# Designing a minibinder against demethylrebeccamycin-D-glucose O-methyltransferase

Target sequence: MLDLCDAVSYHFLRRCFPGKRQVSNSRGAHLTGYPERLKNIIGDRRWQSLKSQMVVDFGCGHGDGAIHLASEGFTNVAGIDIRECVLDDARQRAVEAGFADRCHFATSLPETRADVVISMDAFEHFADPAGVLQSMSNLLDPGGQVIVSFGPTWYHPRGGHLFAPFPWAHLVFSESALCQWRRDFRDDGAMRFAEVDGGLNQMTIARFERIVEDSPFKVEWMIARPIDAVRWLHHRWTREFLTSIVDCVLVKR

Starting binder: MSEDEILYYKLKYFFKQMHKLDKLFSDDDDEEEIEEFEFNDDKFEDFFLELVKNGNVGVLLFIFF

This is the structural model for those sequences.
């Protein structure tokens, strides 16, 4: 029964929602909105004070966020990611942009080296979110802050990200069928949601709250920002479905 | 109209509207460079007819309902 459902699902998806083969690109080199969103989260005064502090971009990927911070005048940015190949690309991009003296990329940093940790557009993609919080905690002194912004989360209409061709398709079709369909037009070879560059951990707002509660951090504040078009429907009972972005500041105990 | 024909038209209409619905849920900041998937209704017709011929319409109902 499940194998037949997956076969029918795959045949439906490949015929009715054909994907275009994507070429690897430099999309991240020109990300917009990241520094402005960070600035809006922390305010102008904190933004200016961070420019001379040791800022860690946790889950930096190909370095686009970290490099953009450097272009805004940040002098001490470190990008952390477990994937050495993306860090090699990030280092090359930092050299090409002229910011190699301000942006450094590594798989780890010494304990308590960071003044602040940021995690922008990354938390829904971490394979081990609780482990990531512990790693962030090790980089900070008590009272140190993590600035988090992420979304959409799993129950959002687009919570399937690139695995879903229409709103909530990731809730309708199995992981196997969606991954099989995605392989027709992407070359990463993923068999599971978590196996792709930018994979999915199926994060929910409630799960994030529980993970943080069990972590070395306390929530200084958190905002579940509604989808603009349906803001009037956003409520504590609907937030899992109608929240576009979760913004949060965590403080190490 | 048969139950299969009713289901076919309901699903066809639903999927043809998905593009509009998806845009409603998108923030302006996120729409740049996002590849949109388009519903192919000709291929859906062929697909649905194959399901009817093979007796597999019930599988489609199970998946969606």

All structures and changes in binding described here were computed, not measured.

## Glu36Gln + Asp46Glu

Glu36Gln + Asp46Glu was predicted to be beneficial, and this mutant became the parent, the design on which further replacements were made. Binder positions 36 (helix 2) and 46 (helix 3) had no stable contact with the target before or after, so the contacts did not explain the gain.

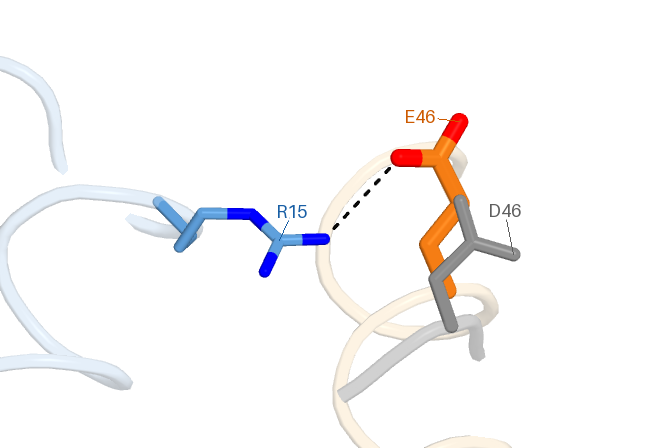
Asp46Glu near target Arg15, with the old side chain in gray, the new one in orange and target residues in blue. These views use one predicted model apiece and draw its polar contacts as dashes; the description keeps to bonds found in a majority of the models.

## Glu31Arg + Phe37Ala

With Glu31Arg + Phe37Ala, computed binding went down, and the parent was kept. The binder's loop residue Phe37 had rested against target Phe17, Gly19, Pro165, Trp181 and Phe185; the much smaller alanine lost Gly19 and Phe185. In helix 2, the new arginine lay near the target's like-charged Arg37. Poorer packing, repulsion or both may have been responsible.

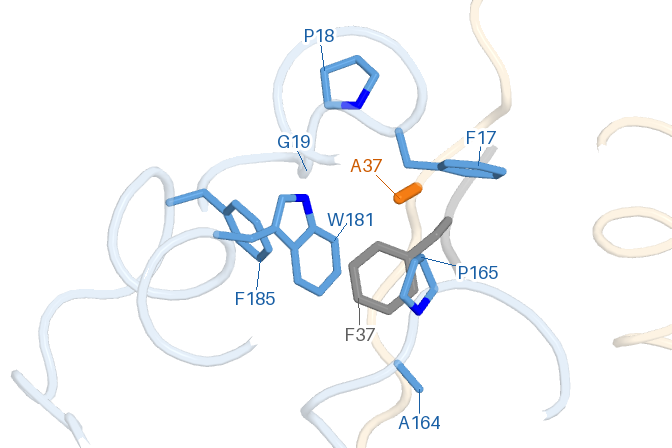
Phe37Ala with target Phe17, Gly19, Pro165, Trp181 and Phe185.

## Glu50Leu + Ile63Leu

The modelled interface deteriorated sharply with Glu50Leu + Ile63Leu, which was discarded. Leucine could not maintain the salt bridge from Glu50, in binder helix 3, to target Arg15. In helix 4, Ile63 had fitted against target Cys5, Val8, Ser9 and Phe173, whereas leucine, the same size but differently branched, only grazed Ser9, Val172 and Phe173.

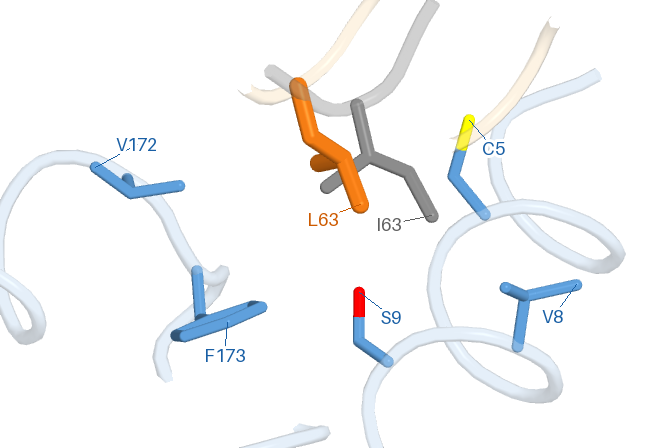
Ile63Leu with target Cys5, Val8, Ser9, Val172 and Phe173.

## Phe25Leu + Asn56Leu

Computed binding went up with Phe25Leu + Asn56Leu, making it the new parent. In binder helix 1, Phe25 had contacted target Pro157, Arg158, Pro167 and Ile227; leucine kept Pro157 and reached Trp168 and Val230 instead. In helix 4, Leu56 settled against target Leu4, which asparagine had only brushed. Both leucines plausibly suited their nonpolar neighbours, and binder Glu33 also gained a salt bridge to target Arg158.

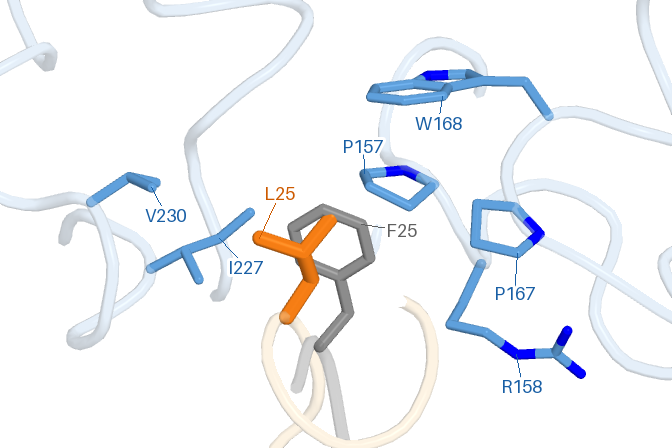
Phe25Leu with target Pro157, Arg158, Pro167, Trp168, Ile227 and Val230.

## Ser2Thr + Asp41Pro

Ser2Thr + Asp41Pro improved the modelled interface and was carried forward as the parent. Neither binder position held a lasting contact with the target, before or after. Proline often suits the start of a helix and may have steadied helix 3 here, but the contacts offered no explanation.

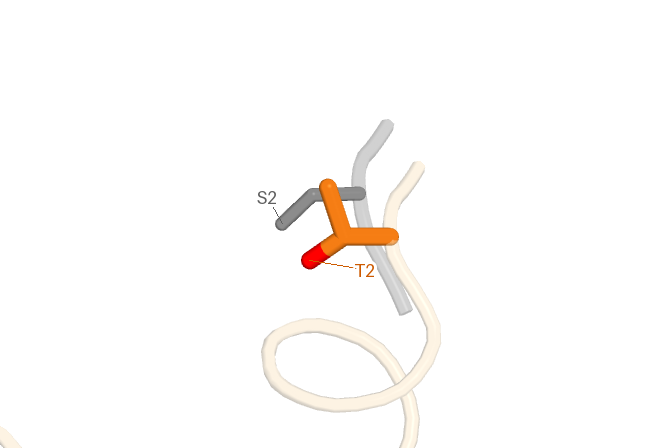
Ser2Thr, with no target residue close enough to be drawn.

## Asp22Tyr + Ile63Lys

Asp22Tyr + Ile63Lys was predicted to be deleterious and was dropped. In binder helix 1, tyrosine spread over the target loop from Ala164 to Pro167 and hydrogen-bonded to the Ala164 backbone, but gave up Asp22's salt bridge to target Arg158. Binder Lys63 bonded to the backbone of target Val172 but lost Val8, and its charge was probably ill suited to this nonpolar patch.

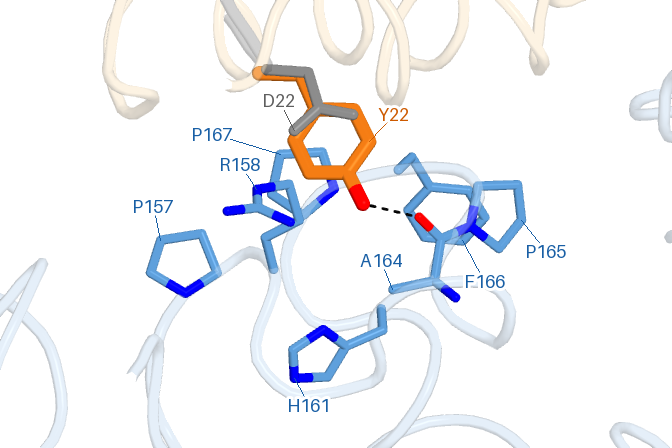
Asp22Tyr with target Arg158, Ala164, Pro165, Phe166 and Pro167.

## Leu25Ile + Glu50Gln

Leu25Ile + Glu50Gln lowered computed binding, so the parent stood. Binder Ile25 traded target Trp168 and Val230 for Arg158 and Ile227, resembling the earlier phenylalanine. Glutamine at binder position 50 kept roughly the shape of glutamate but lacked its charge, and the bridge to target Arg15 disappeared. Either change could have accounted for the decline.

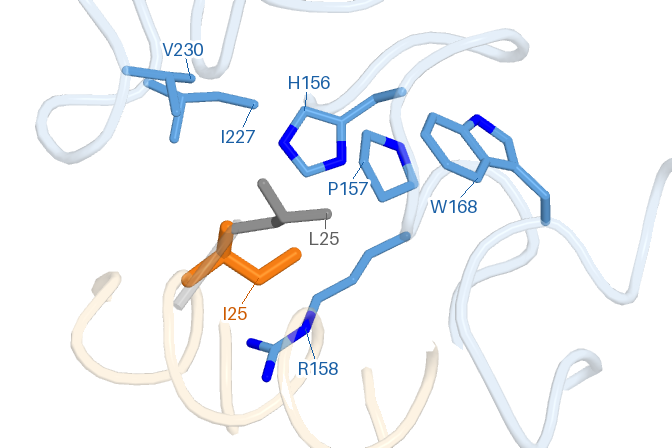
Leu25Ile with target Pro157, Arg158, Trp168, Ile227 and Val230.

## Phe39Tyr + Asn40Ala

For Phe39Tyr + Asn40Ala, computed binding fell steeply, and the mutant was rejected. Both of these binder loop residues had leaned on target Cys16. Tyr39 retained only target Phe17, while Ala40 preserved the backbone-to-backbone hydrogen bond with Cys16 but not the packing. This suggested that the loop needed a close fit around the cysteine as well as the bond.

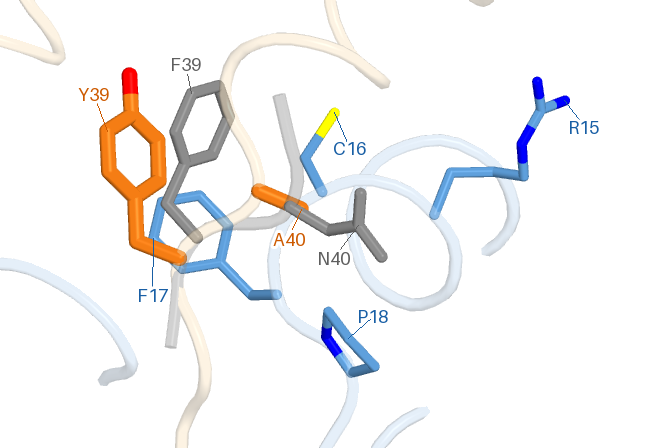
Phe39Tyr + Asn40Ala with target Arg15, Cys16, Phe17 and Pro18.

## Ile34Tyr + Asn40Asp

The modelled interface deteriorated with Ile34Tyr + Asn40Asp, leaving the parent in place. In binder helix 2, tyrosine kept isoleucine's contact with target Arg158 and added a hydrogen bond to His161. Binder Asp40, like alanine before it, held the backbone bond to target Cys16 but lost the packing. Binder Leu25 also slipped off target Trp168 and Val230, and these losses may have outweighed the new bond.

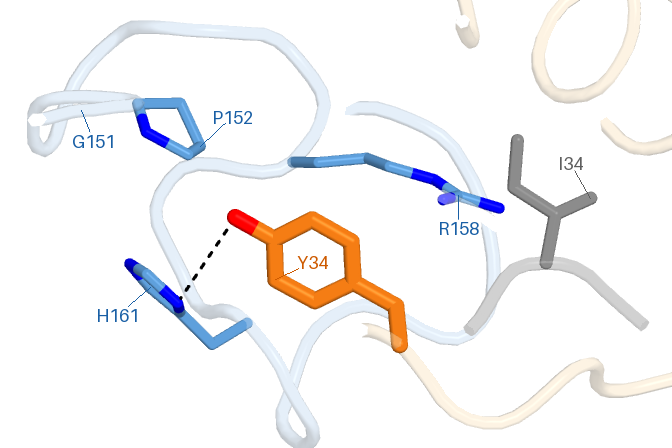
Ile34Tyr with target Arg158 and His161, the old binder superimposed on the new pose.

## Glu50Tyr + Ile63Ala

Glu50Tyr + Ile63Ala was predicted to be deleterious and was not retained. Binder Tyr50 found no stable partner in place of the bridge to target Arg15. Binder Ala63, probably too short to span the nonpolar patch, kept target Cys5 but lost Val8 and Phe173.

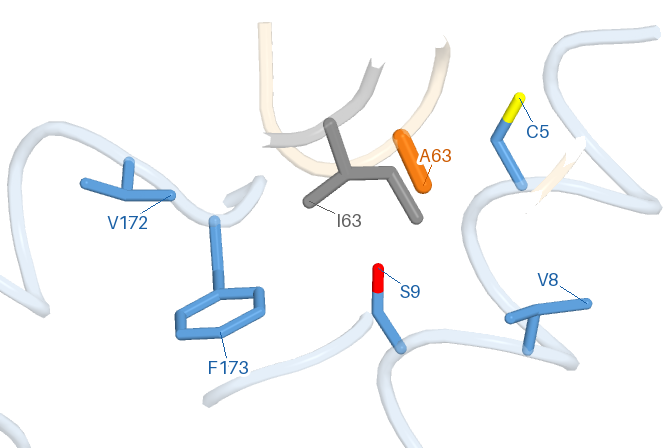
Ile63Ala with target Cys5, Val8, Ser9, Val172 and Phe173.

## Glu38Arg + Phe44Ala

Glu38Arg + Phe44Ala sent computed binding far down, and the parent remained. Binder loop position 38 only skimmed target Cys16, Phe17 and Pro18 with either charge. In helix 3, Phe44 had covered target Phe12 and Cys16, but alanine reached only Cys16. The lost aromatic contact was the likelier cause, although it was not tested alone.

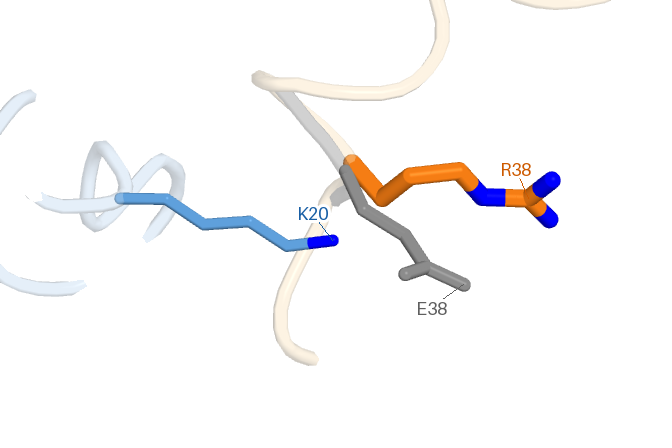
Glu38Arg with target Lys20.

## Phe39Met + Leu60Asn

With Phe39Met + Leu60Asn, the modelled interface deteriorated greatly, and the mutant was set aside. Flexible methionine at binder position 39 kept target Phe17 but, like tyrosine, lost Cys16. In helix 4, polar Asn60 gave up leucine's faint contact with target Val8. The binder's pose also shifted, so the damage may have extended beyond these sites.

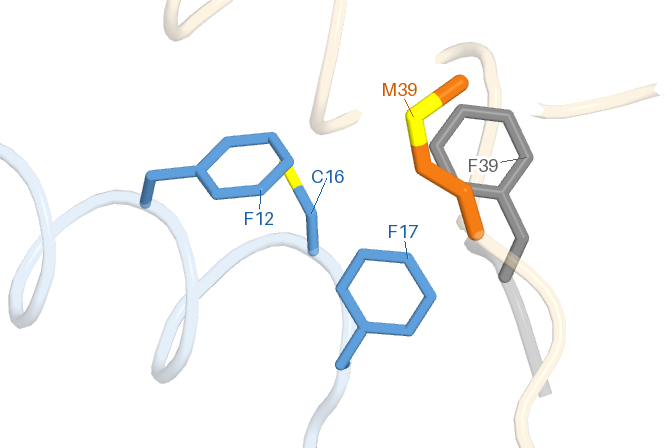
Phe39Met with target Phe12, Cys16 and Phe17.

## Asp27Tyr + Phe47His

Asp27Tyr + Phe47His was predicted to be strongly deleterious and was abandoned. Binder loop position 27 lost only a marginal contact with target Ser244. In helix 3, His47 met the same target residues as phenylalanine had: His11, Phe12 and Arg15. These contacts explained little, though the smaller, more polar ring may have packed less well, and binder Leu25 lost target Trp168 and Val230.

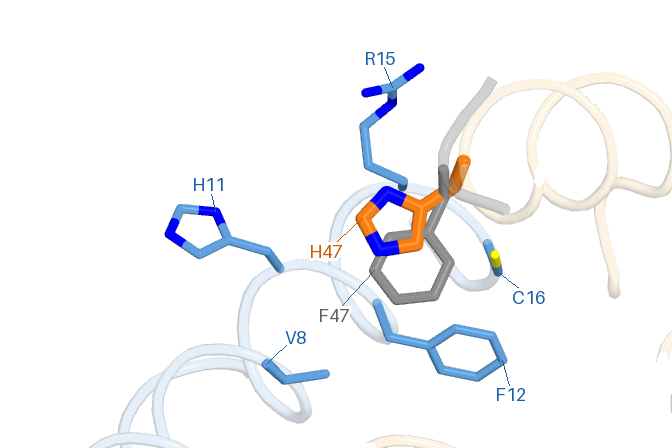
Phe47His with target His11, Phe12 and Arg15.

## Asp22Phe + Gln36Glu

Computed binding went down with Asp22Phe + Gln36Glu, so the parent was unchanged. Binder Phe22 lay along the target loop from Ala164 to Pro167 but could not form a salt bridge with Arg158. Binder Glu36 left target Leu162, which glutamine contacted in this parent, for Lys20 and a salt bridge with Arg186. The new contacts apparently did not repay those lost.

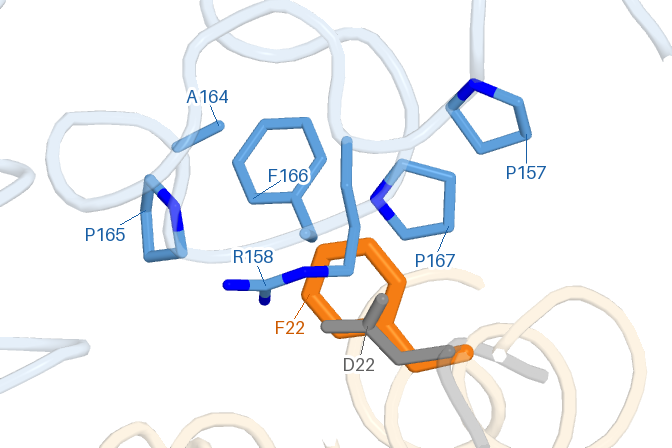
Asp22Phe with target Arg158, Ala164, Pro165, Phe166 and Pro167.

## Asp22Ile + Phe39Val

Asp22Ile + Phe39Val caused a large drop in computed binding and was discarded. Like the aromatic replacements at binder position 22, isoleucine gained packing but sacrificed the bridge to target Arg158. Binder Val39 held target Phe17 without Cys16, the same loss seen with tyrosine and methionine, suggesting that phenylalanine fitted this site particularly well.

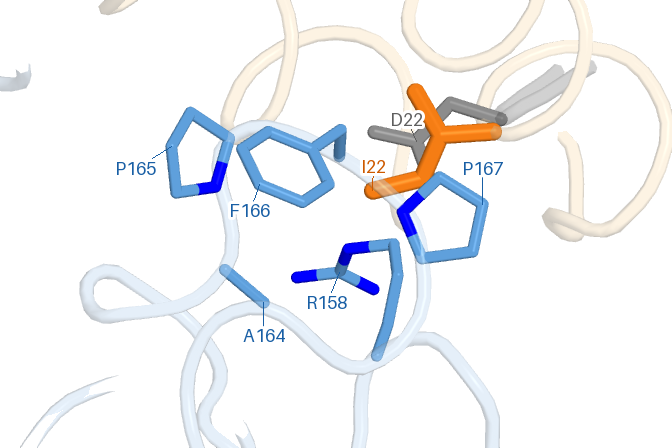
Asp22Ile with target Arg158, Ala164, Pro165, Phe166 and Pro167.

## Phe15Tyr + Phe44Tyr

Phe15Tyr + Phe44Tyr was predicted to be severely deleterious, and the parent was kept. Phe15, in binder helix 1, had nestled among target Phe12, Phe17 and Phe166, with binder Phe44 against Phe12 and Cys16. The mutant could not be placed reliably on the target, so its contacts were unknown. This nonpolar cluster may have had no room or bonding partner for an added hydroxyl.

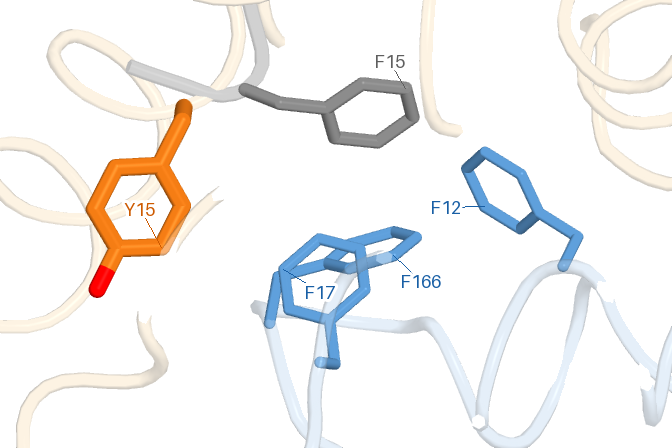
Phe15Tyr with target Phe12, Phe17 and Phe166.

## Gln36Phe + Glu38Lys

The modelled interface deteriorated with Gln36Phe + Glu38Lys, which was not adopted. Binder Phe36 exchanged target Leu162 for Gly19, Lys20 and Phe185, while binder Lys38 remained peripheral. Elsewhere, binder Glu33 lost its bridge to target Arg158, although binder Asp30 gained one. The contacts gave no single clear cause.

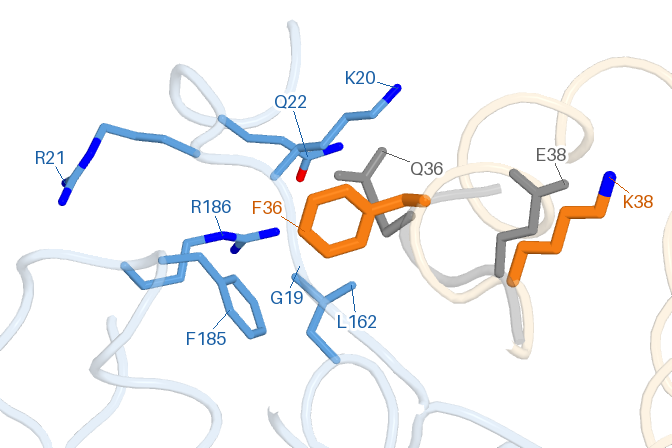
Gln36Phe + Glu38Lys with target Gly19, Lys20, Leu162 and Phe185.

## The final design and the target's preferences

The best design combined Glu36Gln + Asp46Glu, Phe25Leu + Asn56Leu and Ser2Thr + Asp41Pro. It was predicted to bind far better than the starting binder, with a confidently modelled interface.

Final binder: MTEDEILYYKLKYFFKQMHKLDKLLSDDDDEEEIEQFEFNPDKFEEFFLELVKNGLVGVLLFIFF

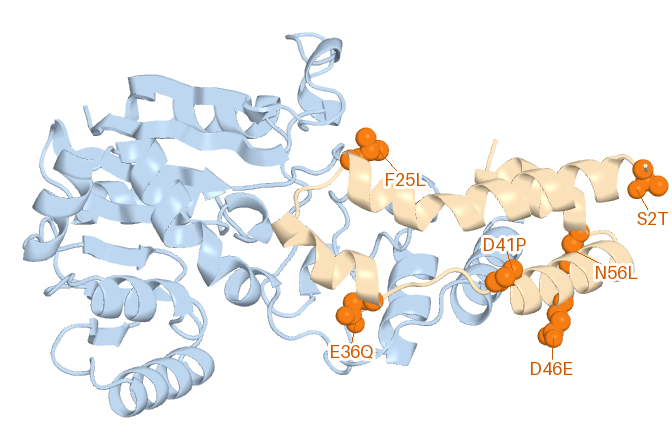
The final complex, with the target in pale blue, the binder in pale orange and side chains that differ from the start as orange spheres.

Because replacements came in pairs, preferences at single positions remained inferences. The predictions favored a nonpolar core: phenylalanines at binder positions 15, 39, 44 and 47 around target Phe12, Cys16 and Phe17, and at 37 against target Pro165, Trp181 and Phe185. They also favored binder Ile63 against target Val8 and Phe173, Leu56 against target Leu4, and Leu25 against target Trp168 and Val230.

Among polar contacts, the predictions favored binder Asp22 and Glu50 opposite target Arg158 and Arg15, and binder Asn40 against target Cys16. They argued against shrinking the core rings, making them more polar, changing the shape of Ile63, or trading those salt bridges for extra nonpolar contact.